Mutating a nanobody against a Moraxellaceae exonuclease

The starting design was a 113-residue nanobody modelled against an exonuclease from Moraxellaceae, possibly a single domain of the enzyme. All structures and effects on binding described here were computed, and none was measured. Residues are numbered sequentially along each chain, without an antibody numbering scheme.

Target sequence: MNFVTIDVETANSDVGSICQIGLAKYLNGKLIDTYSTLILPQTSFSRQNIEVHGITSSMVKDAPSMYDIYGQILKLGLS

Starting nanobody: QVQLVESGGGLVQPGRSLRLSCAASGYTVSRNLIAWYRQAPGKQRELVASIDGSDRTNYADSVKGRFTISRDNGKNTVYLQMNSLKPEDTAVYYCNVDLKGYWGQGTQVTVSS

This is the structural model for those sequences.
Amino acid sequence: MNFVTIDVETANSDVGSICQIGLAKYLNGKLIDTYSTLILPQTSFSRQNIEVHGITSSMVKDAPSMYDIYGQILKLGLS
Amino acid sequence: QVQLVESGGGLVQPGRSLRLSCAASGYTVSRNLIAWYRQAPGKQRELVASIDGSDRTNYADSVKGRFTISRDNGKNTVYLQMNSLKPEDTAVYYCNVDLKGYWGQGTQVTVSS
Repeated sequence: MNFVTIDVETANSDVGSICQIGLAKYLNGKLIDTYSTLILPQTSFSRQNIEVHGITSSMVKDAPSMYDIYGQILKLGLS
Repeated sequence: QVQLVESGGGLVQPGRSLRLSCAASGYTVSRNLIAWYRQAPGKQRELVASIDGSDRTNYADSVKGRFTISRDNGKNTVYLQMNSLKPEDTAVYYCNVDLKGYWGQGTQVTVSS
């Protein structure tokens, strides 16, 4: 079975507030590639979410935006 | 089963250096986000340094300029070089893959005169 998994952490309760993304690619049930990074979200961090994952605004200020990482997602999915 | 093993902690005087190691087994860390967290007594666990799948590094303001995270893919190991250590760096240090919920015992760093 061939698939890619996507896993994220969010800065607040908005599902679009991604501050970390992880990708894993499986070919015939075997993990063959991964990629993960912090993401600079477009919204602020809530205290509740920081308490869960520990990611703060200062940690991501120089991280790529989701727009910057889009090509990495396509590369993993298309290859 | 993925295992991450932290090592390199100890008791050191302020101003000294330590290098922590995070060795992975059963898992390749070459393109994953690897992070160092720390937890001092009575405080929440905080993220202090990370290295992502493109080797971008990020640091908490409290350690920036003093701590350096690096990756050696040949040894499947991530390091945290901690320079100019201060008493407030005293904590148990944990490494983590992709910021998920697997926490080992960590390695104790104590900075005291």

The nanobody lay along the target strand running from D33 to L38, where R31 and L33 of CDR1 and G53 of CDR2 all hydrogen-bonded to target S36 through their backbones. CDR3 reached target D7, E9, Q20 and I55. The framework also took part, with L47 resting on target G54, I55 and M59, and D61 forming a salt bridge with target K61.

The first mutant was L33P+D52Q+R56Y. Binder L33 had packed against target S36, T37 and L38, while in CDR2, D52 had hydrogen-bonded to target T37, and R56 had bonded to target Y35 and rested on P64. The combination was predicted to be severely damaging, and no reliable complex emerged. Proline has no backbone NH to donate and may have disturbed the pairing with the strand, though any of the three mutations could have been responsible.

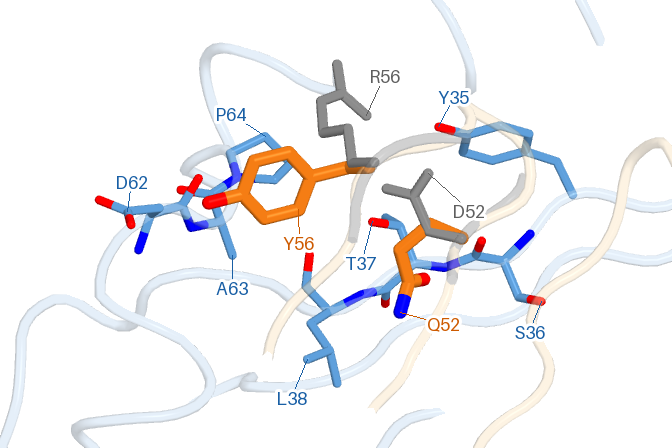
R56Y and D52Q laid onto the earlier pose near target Y35, T37 and P64, with old side chains gray, new ones orange and target residues blue. Throughout, dashed lines are the polar contacts of just the one model drawn; the discussion ignores those that don't recur across predictions.

L33R+S50R+N58L was also built on the starting design. Besides L33 on the strand, it replaced two CDR2 residues: S50, which only grazed target L38 and M59, and N58, which packed against both. The modelled interaction became far weaker, with no dependable placement of the nanobody. Two long, charged side chains may have been hard to accommodate around the nonpolar target L38, but their effects were not separated from that of N58L.

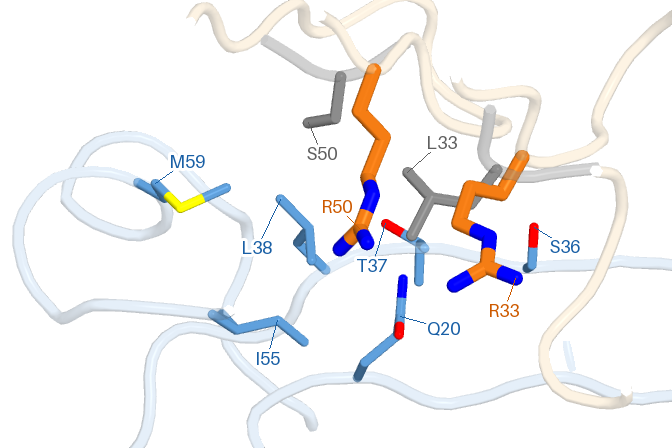
L33R and S50R beside target S36, T37, L38 and M59.

Next came R31L+D52T+N58I. Binder R31 had formed a salt bridge with target D33, hydrogen-bonded to the backbone of T34 and lain against Y35; D52 had held target T37, and N58 had touched target L38 and M59. This mutant was expected to reduce affinity sharply and could not be positioned with confidence. Leucine cannot reproduce arginine's polar contacts, which offered one possible explanation among three simultaneous changes.

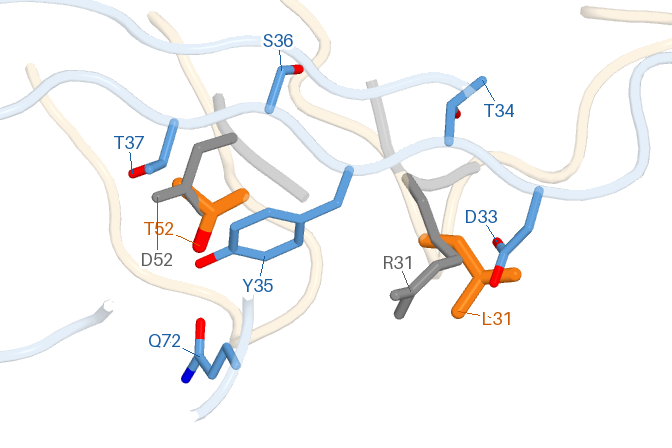
R31L and D52T along target D33, T34, Y35, S36 and T37.

L33Y changed only the leucine that sat over target S36, T37 and L38. It was predicted to be highly damaging, and the binding mode became uncertain. Tyrosine can make the same backbone hydrogen bond, so the likelier problem was a large, rigid ring where the two chains came close together.

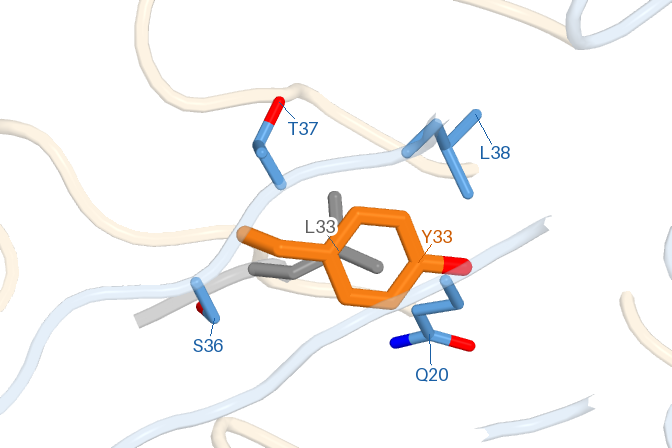
L33Y with target Q20, S36, T37 and L38.

In CDR3, D98N replaced an aspartate that hydrogen-bonded to target S36. The modelled interaction weakened greatly, leaving no trustworthy pose. Asparagine is almost the same size but is neutral and swaps an acceptor oxygen for a donor group. The carboxylate itself therefore seemed to matter, either for the bond to the serine or for the shape of the loop.

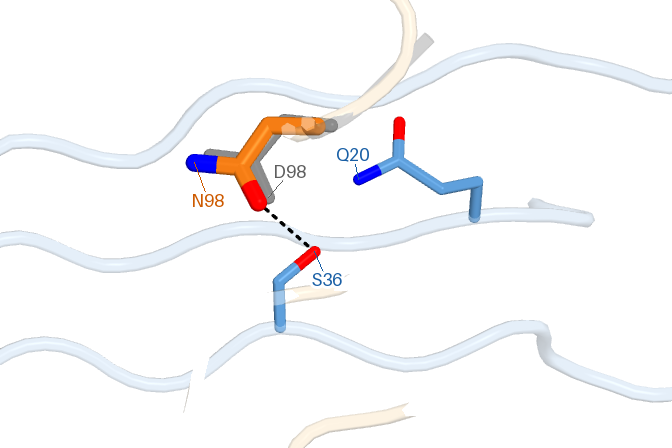
D98N near target Q20 and S36.

K100A shortened the CDR3 lysine that packed on target D7 and formed salt bridges with both D7 and E9. Affinity was expected to fall steeply, and no convincing complex was obtained. Alanine has neither the reach nor the charge to engage this acidic pair, which probably accounted for the loss.

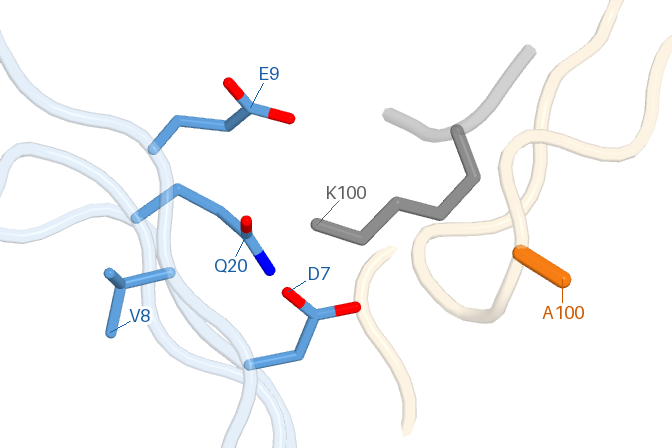
K100A laid onto the earlier pose beside target D7, V8, E9 and Q20.

Y27H altered a CDR1 tyrosine that had no consistent contact with the target. The mutation was predicted to be tolerated, with essentially no change, and the starting design remained the current lead. The histidine settled against target L31, but this peripheral contact apparently added little.

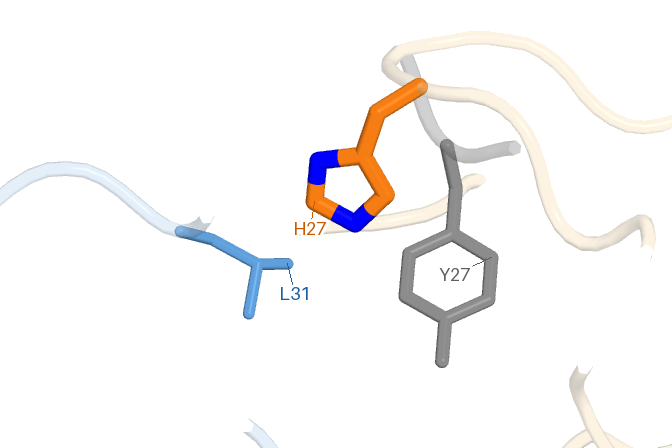
Y27H next to target L31.

R31Y+N32D+L99M involved both CDR1 and CDR3. Binder R31 had engaged target D33 through S36, N32 had hydrogen-bonded to target T34, and L99 had packed on target Q20 and I55. The modelled interaction was much weaker and its geometry unresolved. Removing a positive charge and adding a negative one near target D33 could have been unfavorable, although the methionine might also have contributed.

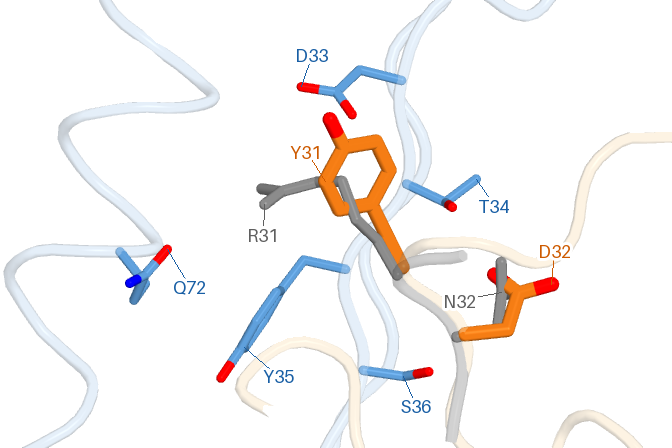
R31Y and N32D laid onto the earlier pose along target D33, T34, Y35 and S36.

N32H+S54N+K100R exchanged three polar residues. Binder N32 had bonded to target T34, S54 in CDR2 had bonded to and packed on target Y35, and K100 had paired with target D7 and E9. The set was predicted to be strongly damaging and gave no credible pose. Every replacement could still hydrogen-bond and arginine kept the charge, so size and geometry may have mattered, without any one site being identified.

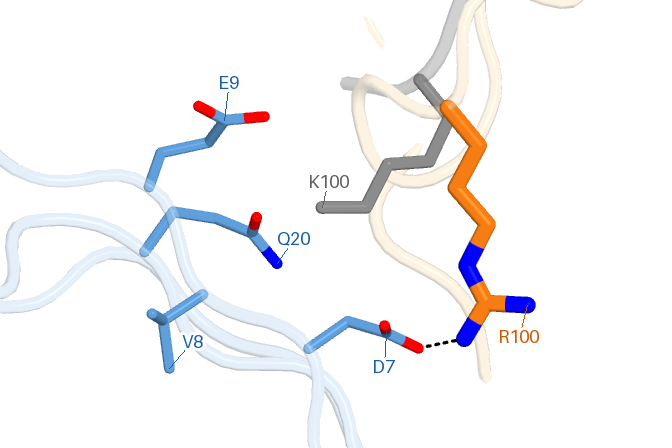
K100R near target D7, V8, E9 and Q20.

N58F put an aromatic ring in place of the asparagine that lay against target L38 and M59. It was expected to enhance affinity and became the current lead. The phenylalanine kept the contact with target L38 and touched A63 instead of M59. Nearby, binder D61 gave up its salt bridge with target K61 and hydrogen-bonded to target S58. The flat ring plausibly suited this nonpolar patch, though the rearrangement of D61 may have played a part.

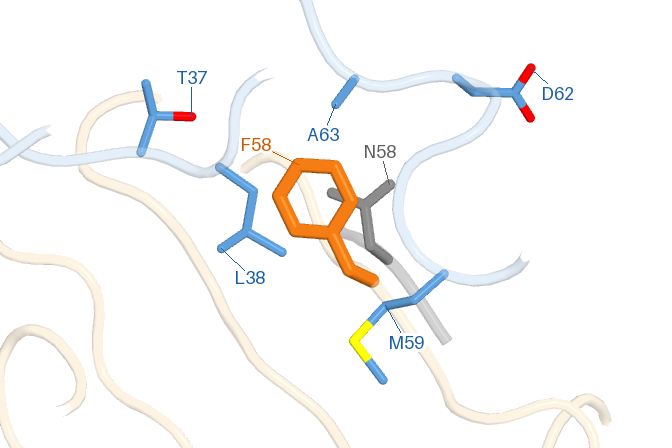
N58F among target L38, M59, D62 and A63.

On this new background, L99I changed the CDR3 leucine that packed on target Q20 and I55. The modelled interaction became far weaker, and the nanobody had no well-defined position. Isoleucine has the same volume but branches closer to the backbone, which might have strained the loop in this particular design; there were no dependable contacts to check that against.

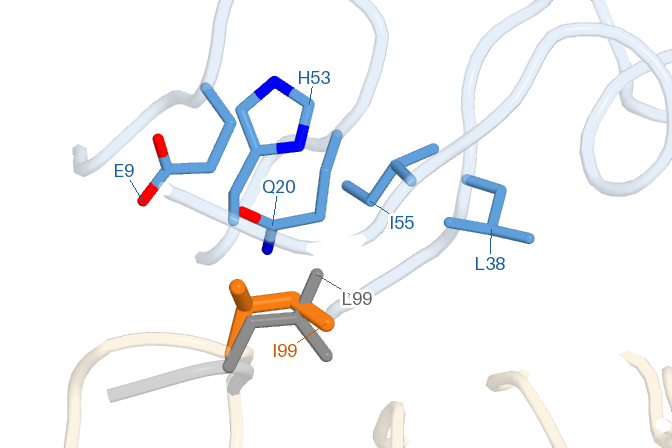
L99I with target E9, Q20, H53 and I55.

F58L replaced the current lead's ring, which rested on target L38 and A63, with a smaller aliphatic side chain. It was predicted to be very damaging. The leucine still reached both residues and also touched target D62, while binder D61 switched from target S58 back to K61. Binder L47, however, lost its packing on target G54 and I55. The cost may have come from that loosening of the framework contact. Since asparagine had served here too, hydrophobicity alone did not explain the position's preferences.

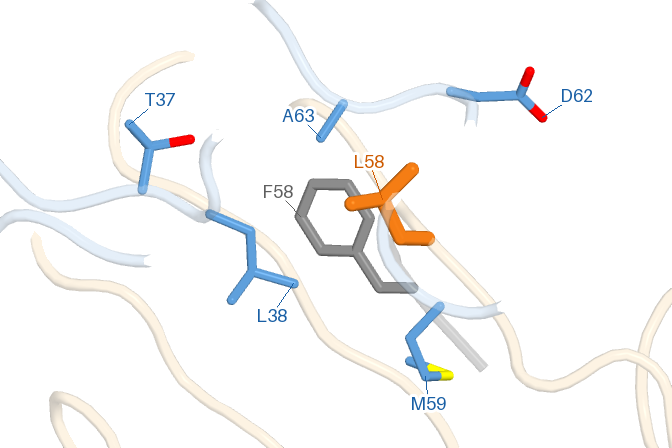
F58L among target L38, M59, D62 and A63.

R56W, again on the N58F design, removed the arginine that hydrogen-bonded to target Y35 and lay on P64. A large reduction in affinity was expected, and no reliable arrangement was found. Tryptophan can stack on proline, but its rigid bulk may have been unable to follow the flexible arginine's path to the tyrosine.

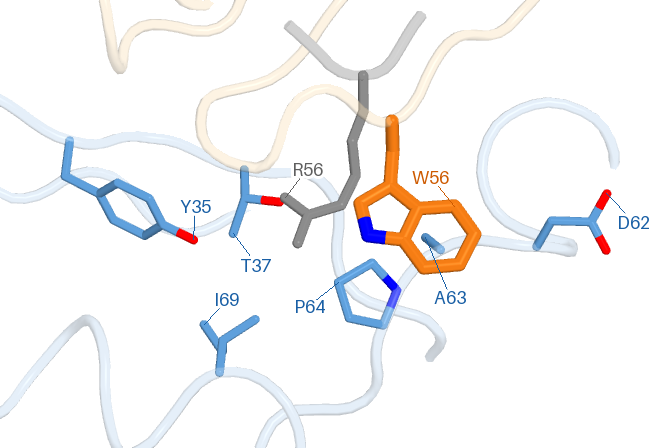
R56W near target Y35, T37, P64 and I69.

R31L+N32Y+D98G changed three residues facing the strand. Binder R31 had supplied the salt bridge to target D33, N32 the hydrogen bond to target T34, and D98 one to target S36. The modelled interaction weakened drastically, with no pose that could be trusted. The loss of several polar anchors was a likely cause, consistent with the earlier sensitivity of D98, though the individual shares were unknown.

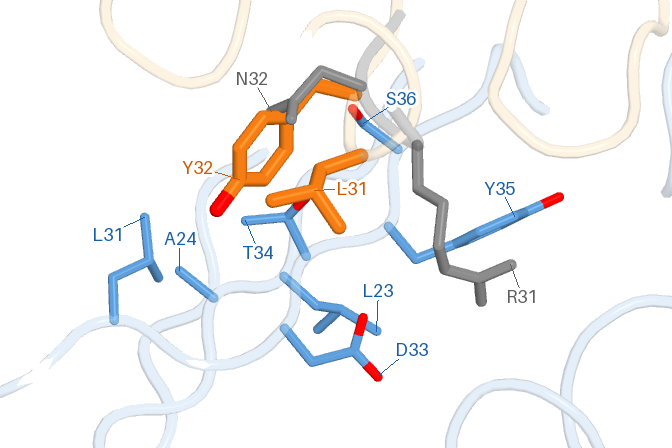
R31L and N32Y laid onto the earlier pose near target D33, T34, Y35 and S36.

Y27H+F58N+L99I combined two previously tried mutations with a return to asparagine at position 58. In the current lead, Y27 had come to rest on target L31, F58 packed on target L38 and A63, and L99 on target Q20 and I55. The combination was predicted to be advantageous and took over as the current lead.

Binder I99 kept target Q20 and I55 and added E9 and H53, N58 returned to target L38 and M59, and H27 only brushed target L31. Binder K100 gained packing on target E9, while D61 regained its salt bridge with target K61 and traded its hydrogen bond to S58 for packing. The broader CDR3 contact may have helped, but no mutation could be credited alone. L99I had fared very poorly alongside Y27 and F58, and Y27H by itself had been neutral, so the effects apparently depended on one another.

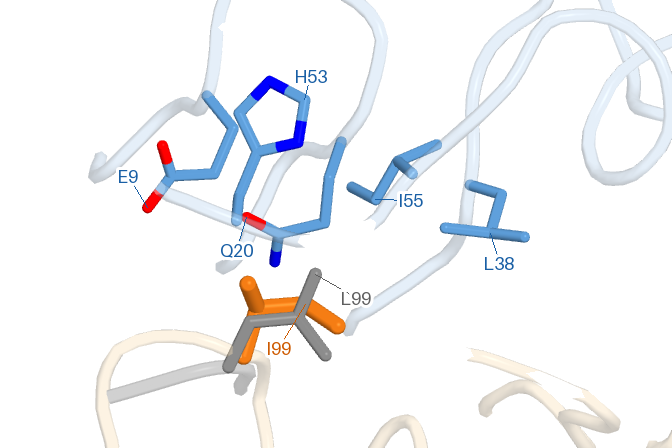
L99I with target E9, Q20, L38, H53 and I55.

S50V was made on this design, at the serine that made only glancing contact with target L38 and M59. It was expected to reduce affinity and was not kept. The valine did pack on target L38, but binder D61 lost its contact with target S58. A branched side chain may have nudged the surfaces apart, suggesting that the space beside the serine was of limited use.

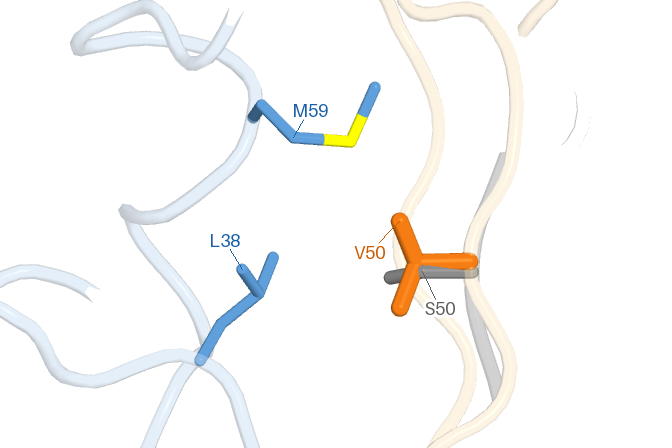
S50V beside target L38 and M59.

The best design overall differed from the start only by Y27H+L99I, since position 58 had reverted. Its modelled interaction was far stronger than that of the starting nanobody, and its interface was predicted with confidence.

Best design: QVQLVESGGGLVQPGRSLRLSCAASGHTVSRNLIAWYRQAPGKQRELVASIDGSDRTNYADSVKGRFTISRDNGKNTVYLQMNSLKPEDTAVYYCNVDIKGYWGQGTQVTVSS

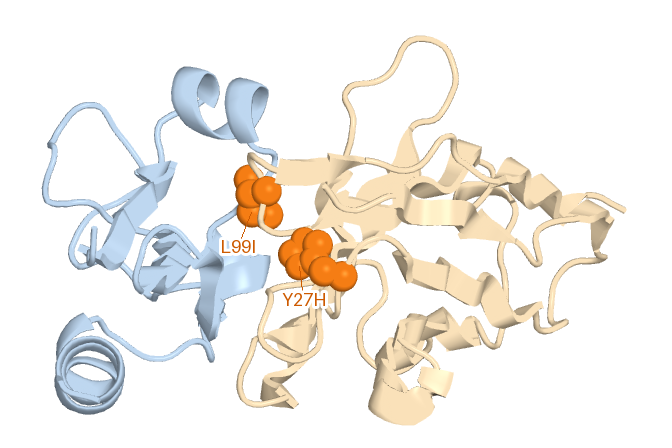
The whole final complex, with the target pale blue, the nanobody pale orange and the side chains that differ from the start as orange spheres.

Against this target, the predictions favor a binder that preserves the backbone pairing at target S36 and the polar side chains along that strand: R31 for target D33, N32 for T34, D52 for T37, S54 and R56 for Y35, and D98 for S36. Of these, only D98 and R56 were tested singly, and they did not accept asparagine and tryptophan respectively. Position 33 favors leucine over the bulkier tyrosine, and position 100 favors lysine over alanine beside target E9, although the starting salt bridges there were not evident in the best design.

Around target L38 and M59, the predictions favor a small serine at 50 and asparagine or phenylalanine at 58, with framework L47 kept against target I55. Position 99 suits an aliphatic side chain over target Q20 and I55, with isoleucine favored only in the company of H27 and N58. They argue against valine at 50, leucine at 58, changing several strand contacts at once, and assuming that a mutation will behave the same way on a different background.